A methionine, flexible and sulfur-bearing, begins the chain of our target, the arginine repressor from Spirochaetota.

The target reads: MKERLARLKAVRKLIKTYRIESQETLLGYLQKEGFLVTQATLSRDLKLLKVGKISDGHNNYVYSLPGDDERQETERTYIHDFLRGYISIEWSSNLVVIKTYSGHSDSVALAVDNLGLDDVLGTFSGRDNAVLVVLREGFSGEDFMNRMKESIPELED

Our starting minibinder, 85 residues long, reads: GEAEREARARAWRRRQLEPILRRSVPQVDRILAAGSGEAEEQLDALMDETLEQVAALHDGSKDSDRRFEDLVAVDETFERAIAAN

In silico complex, binder last:
């Protein structure tokens, strides 16, 4: 029981710390830390953690957690797209309307979809100047604004 | 305000986790009460099944920290259930 949690923590840490190109290499790191696991067990751990492979830009693929390194760079791009395009944000219950500059609604909608907010069910862009954000049941536009302000401090007021 | 928002977020997460844990935790009690020599293997299999169900709640999510927090919550819940026996 406790060894499983410790192993998952170790897998997550190793993937964040090292460029790991194969499951065999990852298993080697785990063995050095004292974990005796099979490839089948490690494959299950990777599935539980939703570990994927991303290109390193040099024809190599390395293990990555969803959104770690690419999230930070991509998140900055999405934050920039949102700030550049939005005019105002208002809400009614779990529906948020973001007015945008002309031609920016798609990029603002994409930014919202990709900032990793669990409260967001989805977005729709319309007439190149507006985005409708649909929030999951139990969340309000105020919840959305607070989550957005955590990601985009420039949205203060 | 902020306390209410956090309470709603916790309630949403609990609504998703609760059915899975409510099904799994009584099975811990049954496995331990049976006293089989296979109890550790049965608990490991149950844990694996439970973790897979919880991980599936996060399909499509990019928030790896929140996913990991829920996996930890499963482990802590099982530890409490085992200690109660």
């Amino acid at each position: 029981m406790k060894e499983r949690l410790a192993r998952l923590k170790a897998v997550r840490k190793l993937i964040k710390t090292y460029r790991i190109e194969s499951q065999e290499t990852l298993l080697g790191y785990l063995q050095k830390e004292g974990f005796l696991v099979t490839q089948a067990t490690l494959s299950r751990d990777l599935k539980l953690l939703k570990v994927g492979k991303i290109s390193d830009g040099h024809n190599n693929y390395v293990y990555s957690l969803p959104g770690d390194d690419e999230r930070q760079e991509t998140e900055r791009t999405y934050i920039h797209d949102f700030l550049r395009g939005y005019i105002s944000i208002e809400w009614s219950s779990n529906l948020v309307v973001i007015k945008t500059y002309s031609g920016h609604s798609d990029s603002v909608a994409l930014a919202v979809d990709n900032l990793g907010l669990d409260d967001v069910l989805g977005t729709f862009s319309g007439r190149d100047n507006a985005v409708l954000v649909v929030l999951r049941e139990g969340f309000s536009g105020e919840d959305f604004m607070n989550r957005m302000k955590e990601s985009i401090p420039e949205l203060e007021d | 305000g902020e306390a209410e928002r956090e309470a709603r977020a916790r309630a949403w997460r609990r609504r998703q986790l609760e059915p899975i844990l409510r099904r799994s935790v009584p099975q811990v009690d049954r496995i331990l009460a049976a006293g089989s020599g296979e109890a550790e293997e049965q608990l490991d299999a149950l844990m694996d099944e439970t973790l897979e169900q919880v991980a599936a709640l996060h399909d499509g999510s990019k928030d790896s920290d929140r996913r990991f927090e829920d996996l930890v919550a499963v482990d802590e819940t099982f530890e409490r259930a085992i200690a109660a026996n």

Every structure here is generated by a model, and every effect on binding is computed rather than measured. Each step edits the incumbent, the best design so far.

We begin with Asp48Leu in the binder's second helix and Asp75Thr in its third. Neither aspartate has assignable contacts, since the starting design cannot be placed reliably on the target. Is binding predicted to drop? No, it is predicted to rise, and this variant becomes the incumbent. Binder Leu48 rests against target Arg44, and Thr75 against target Leu5. Shedding two charges probably makes this face easier to bury, though neither edit can take the credit alone.

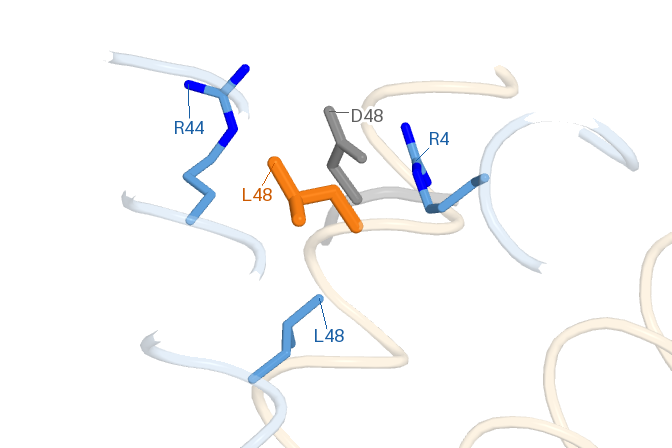
Asp48Leu, with the old side chain gray, the new one orange, and target Arg4, Arg44 and Leu48 blue. Dashes in these pictures mark polar contacts in a single prediction; the description keeps to bonds found in a majority of the models.

Binder Met47, in the second helix, touches target Met1, while Asp65, in the third, forms a salt bridge with target Arg12. What is your verdict on Met47Tyr with Asp65Gln: tighter, looser or the same? About the same, by prediction, so the incumbent stays. The tyrosine reaches target Met1 and Arg4, and the glutamine hydrogen-bonds to Arg12. Added packing may offset the lost charge pair.

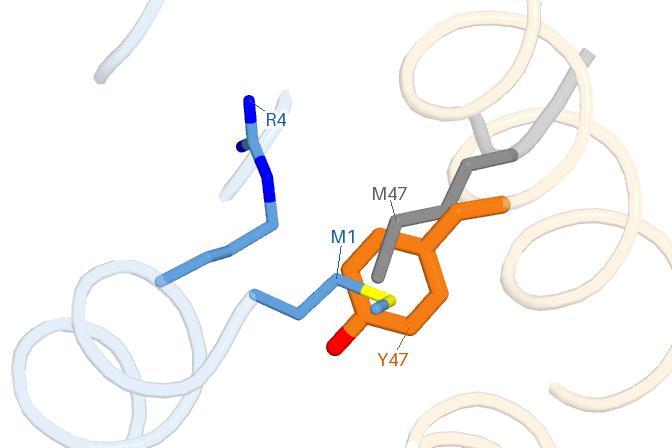
Met47Tyr beside target Met1 and Arg4.

Met47Leu replaces that same neighbor of target Met1. Is its effect enhancing, neutral or detrimental? Neutral for predicted affinity, and we keep the incumbent. Leucine still meets Met1, as binder Phe78 now does, so one greasy side chain seems to stand in for another.

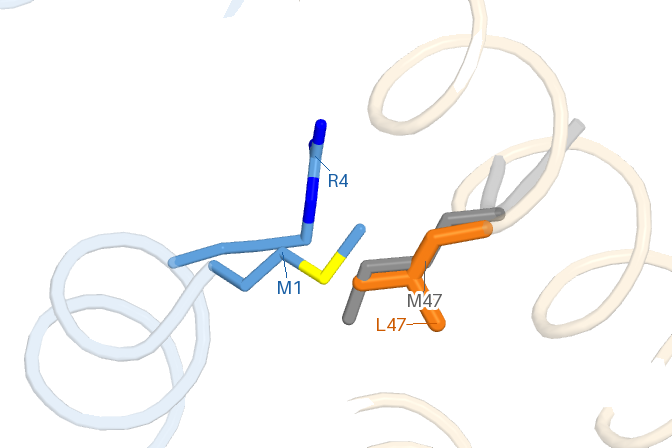
Met47Leu beside target Met1 and Arg4.

Would Met47His, again at the contact with target Met1, mature affinity? Yes, predicted affinity improves, and His47 joins the incumbent. Histidine keeps the Met1 contact and hydrogen-bonds to target Arg4. That bond, which methionine, tyrosine and leucine all lack, may explain the gain, although packing also shifts elsewhere, with binder Phe68 reaching target Leu5.

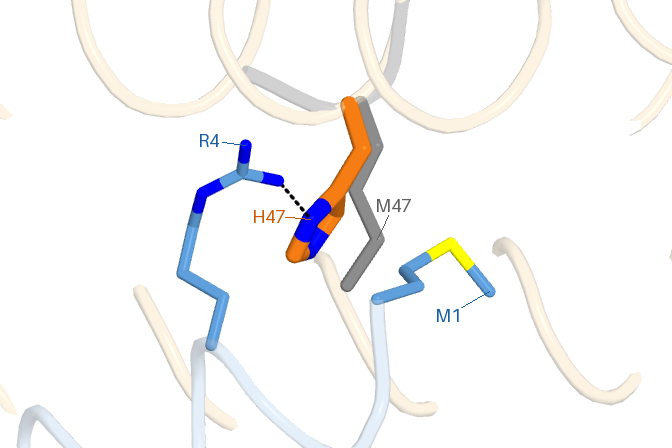
Met47His with target Met1 and Arg4, the old binder superimposed on the new pose.

In the binder's first helix, Arg5 lies against target Asp143 and Asn146. Assume we introduce Arg5Glu: is binding predicted to drop? No, it is predicted to stay level, and the incumbent stands. The glutamate finds no lasting partner, which suggests that the arginine's contacts contribute little.

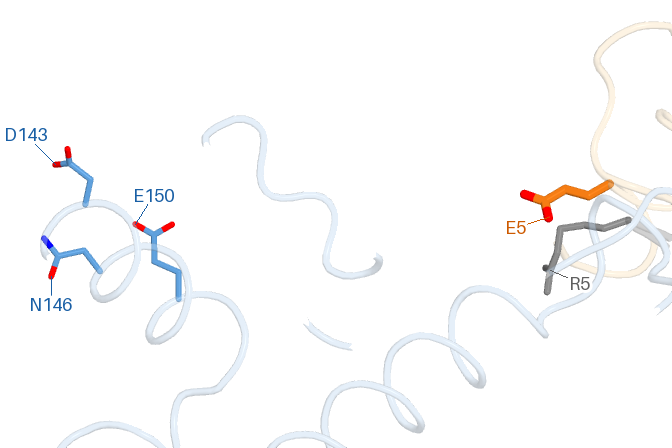
Arg5Glu with target Asp143, Asn146 and Glu150.

On the same helix, Trp12 touches target Asp118, Arg136 and Phe139. Does Trp12Phe make binding tighter, looser or the same? Much the same in the model, so tryptophan stays. The smaller ring makes no consistent contact, another hint that this patch is dispensable.

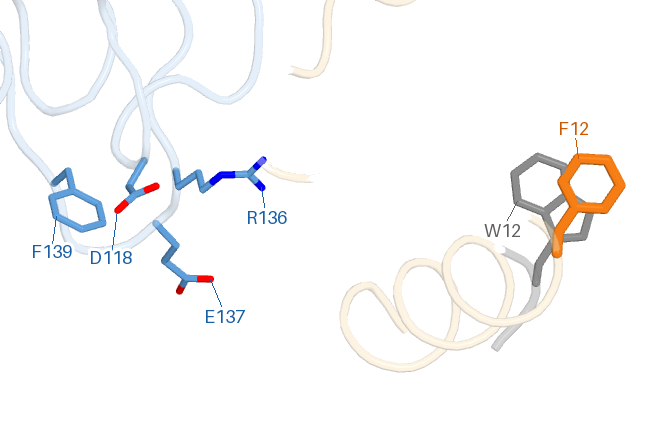
Trp12Phe with target Asp118, Arg136, Glu137 and Phe139.

Binder Asp44, in the second helix, hydrogen-bonds to the backbone of target Met1 and holds target Arg4 through a salt bridge and a backbone hydrogen bond. How would you classify Asp44Glu? Its computed effect is neutral, and the incumbent remains. Glutamate preserves these interactions and adds some packing against Met1, so either acid apparently serves.

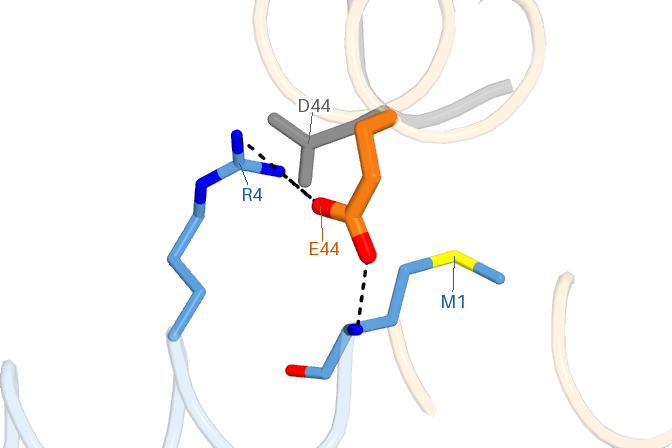
Asp44Glu beside target Met1 and Arg4.

This step combines His47Leu with Phe68Met. His47 engages target Met1 and Arg4, while Phe68, in the third helix, sits among target Leu5, Leu8, Lys9, Arg12 and Leu49. Would the pair mature affinity? No, it erodes predicted affinity and is set aside. Leu47 lacks the bond to Arg4, and Met68 misses Leu5 and Leu49. Both losses plausibly matter, but we cannot separate their shares.

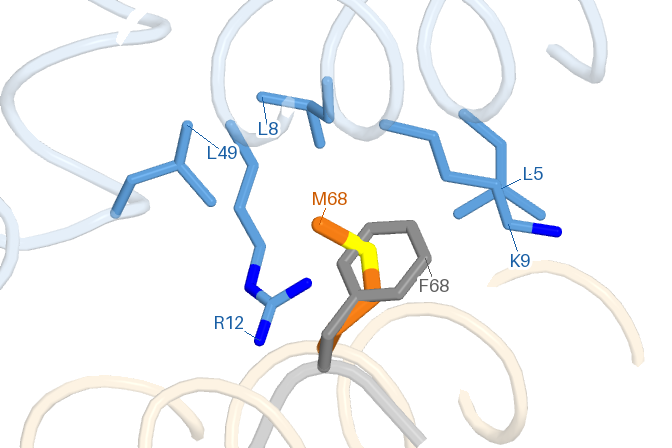
Phe68Met among target Leu5, Leu8, Lys9, Arg12 and Leu49.

Binder Leu51, in the second helix, leans on target Leu48. Suppose we introduce Leu51Glu: is binding predicted to drop? Yes, it is, and leucine stays. The glutamate still touches Leu48 and gains a salt bridge to target Arg4, but binder His47 loses its hydrogen bond to that arginine. The acid may compete with histidine, and a charge is probably costly beside a hydrophobic side chain.

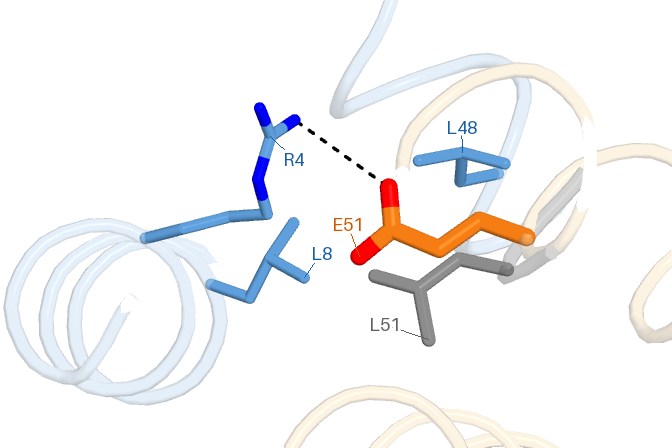
Leu51Glu with target Arg4, Leu8 and Leu48.

Return to binder Phe68, surrounded by target Leu5, Leu8, Lys9, Arg12 and Leu49. Your verdict on Phe68Asp: tighter, looser or the same? Far looser, says the prediction, and the incumbent holds. The variant no longer settles into a trustworthy pose. A short, charged side chain presumably cannot replace a ring that covers leucines and the nonpolar stems of lysine and arginine.

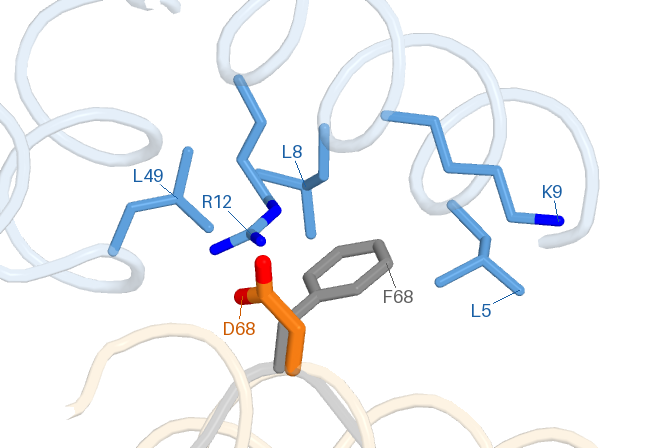
Phe68Asp laid onto the earlier design's pose, with target Leu5, Leu8, Lys9, Arg12 and Leu49.

Gln16, in the binder's first helix, has no stable contact with the target. Is Gln16Asp enhancing, neutral or detrimental? It is predicted to be neutral and is not carried forward. Aspartate finds no partner either, so the new charge probably stays in water.

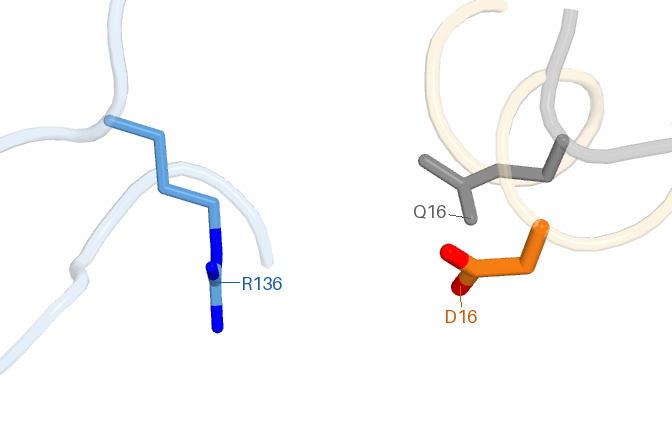
Gln16Asp with target Arg136.

Binder Leu51 rests on target Leu48, while Ile82, late in the third helix, only grazes target Met1. Would Leu51Met with Ile82Arg mature affinity? No, predicted affinity stays flat, leaving the incumbent in place. Met51 brushes target Arg4, Leu8 and Leu48, and Arg82 makes no lasting contact. Methionine may be tolerated where glutamate is not because it keeps position 51 nonpolar.

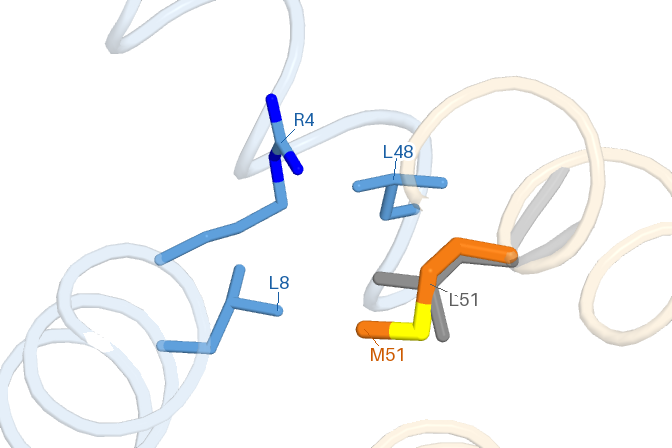
Leu51Met with target Arg4, Leu8 and Leu48, the old binder superimposed on the new pose.

Ala9, in the binder's first helix, skims target Phe139 and Arg147, and Ser64, in the third, shares a backbone hydrogen bond with target Arg12. Assume Ala9Tyr and Ser64Trp arrive together: is binding predicted to drop? Yes, steeply, and both are discarded. Tyr9 has no steady partner, while Trp64 touches target Arg12, Leu49, Leu65 and Pro66 and hydrogen-bonds to the Leu49 backbone. Meanwhile binder Asp59 and Arg67 lose target Lys50, and binder Glu52 loses target Leu48. The bulky ring may pry its neighbors away, though the tyrosine could share the blame.

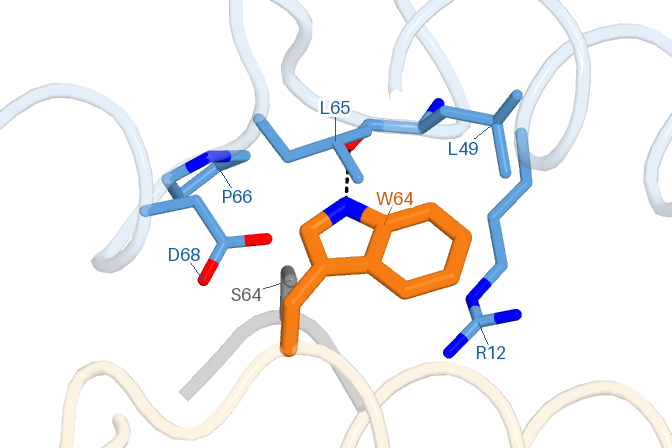
Ser64Trp with target Arg12, Leu49, Leu65, Pro66 and Asp68.

Binder Glu79, in the third helix, lies against target Lys2. Does Glu79Asp give tighter, looser or the same binding? Tighter, as computed, and Asp79 enters the incumbent. The shorter acid only brushes target Met1 and Lys2. Elsewhere binder Arg67 gains contacts with target Leu48 and Leu49, while binder Asp59 loses its salt bridge to target Lys50. These contacts do not clearly explain the gain.

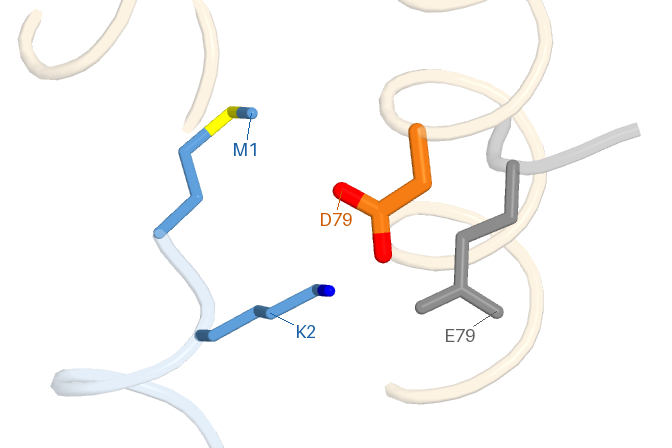
Glu79Asp beside target Met1 and Lys2.

Binder Arg67, also in the third helix, now hydrogen-bonds to the backbone of target Leu48 and presses against target Leu49 and Lys50. How would you classify Arg67Leu? It enhances predicted affinity and gives us a new incumbent. Leucine keeps the packing without the hydrogen bond, while target Lys50 regains its salt bridge with binder Asp59 and gains a backbone hydrogen bond with binder Ala55. Removing a nearby positive charge probably helps that lysine settle.

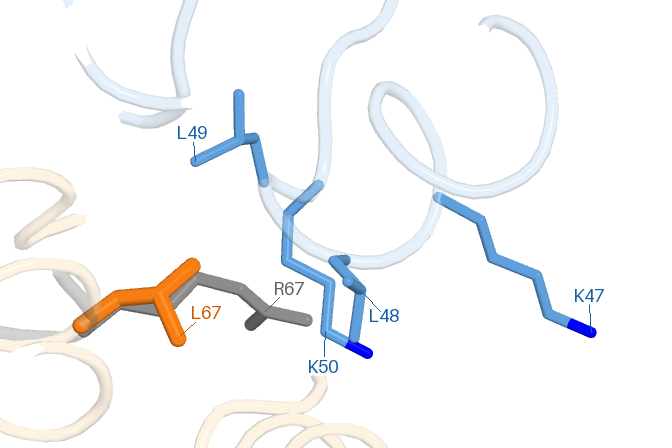
Arg67Leu with target Lys47, Leu48, Leu49 and Lys50.

That incumbent is the best design overall. It carries Met47His, Asp48Leu, Arg67Leu, Asp75Thr and Glu79Asp, and is predicted to bind far better than the start, with a confidently modelled interface.

Its sequence reads: GEAEREARARAWRRRQLEPILRRSVPQVDRILAAGSGEAEEQLDALHLETLEQVAALHDGSKDSDRLFEDLVAVTETFDRAIAAN

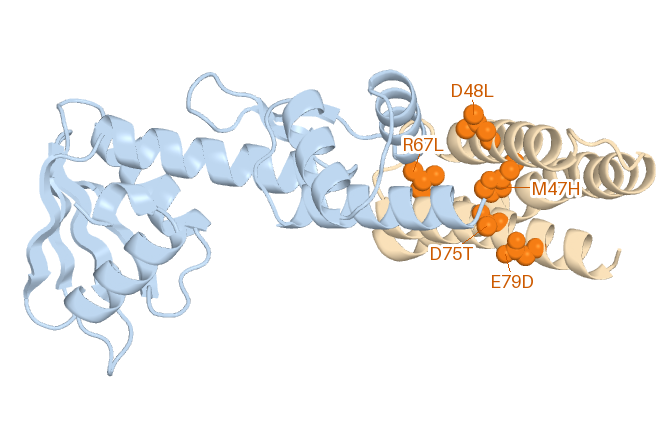
The final complex, with the target pale blue, the binder pale orange, and side chains that differ from the start as orange spheres.

What, then, does this target want? The predictions favor a nonpolar face on the binder's second and third helices. An aromatic Phe68 lies against target Leu5, Leu8, Lys9 and Arg12. Around it, binder Leu51 covers target Leu48, Leu67 meets target Leu49 and Lys50, Val72 and Thr75 cover target Leu5, and Phe78 and Ile82 meet target Met1.

They also favor polar partners for the target's positive charges: an acid at binder position 44 and a hydrogen-bonding histidine at 47 for target Arg4, Asp59 for target Lys50, and Asp65 for target Arg12 and Lys16, although glutamine at 65 is tolerated alongside Tyr47. The shorter acid is preferred at 79, and the single edits in the first helix make little difference. The predictions argue against acids at binder positions 51 and 68, aspartates at 48 and 75 together, arginine at 67, and the pairing of bulky rings at 9 and 64.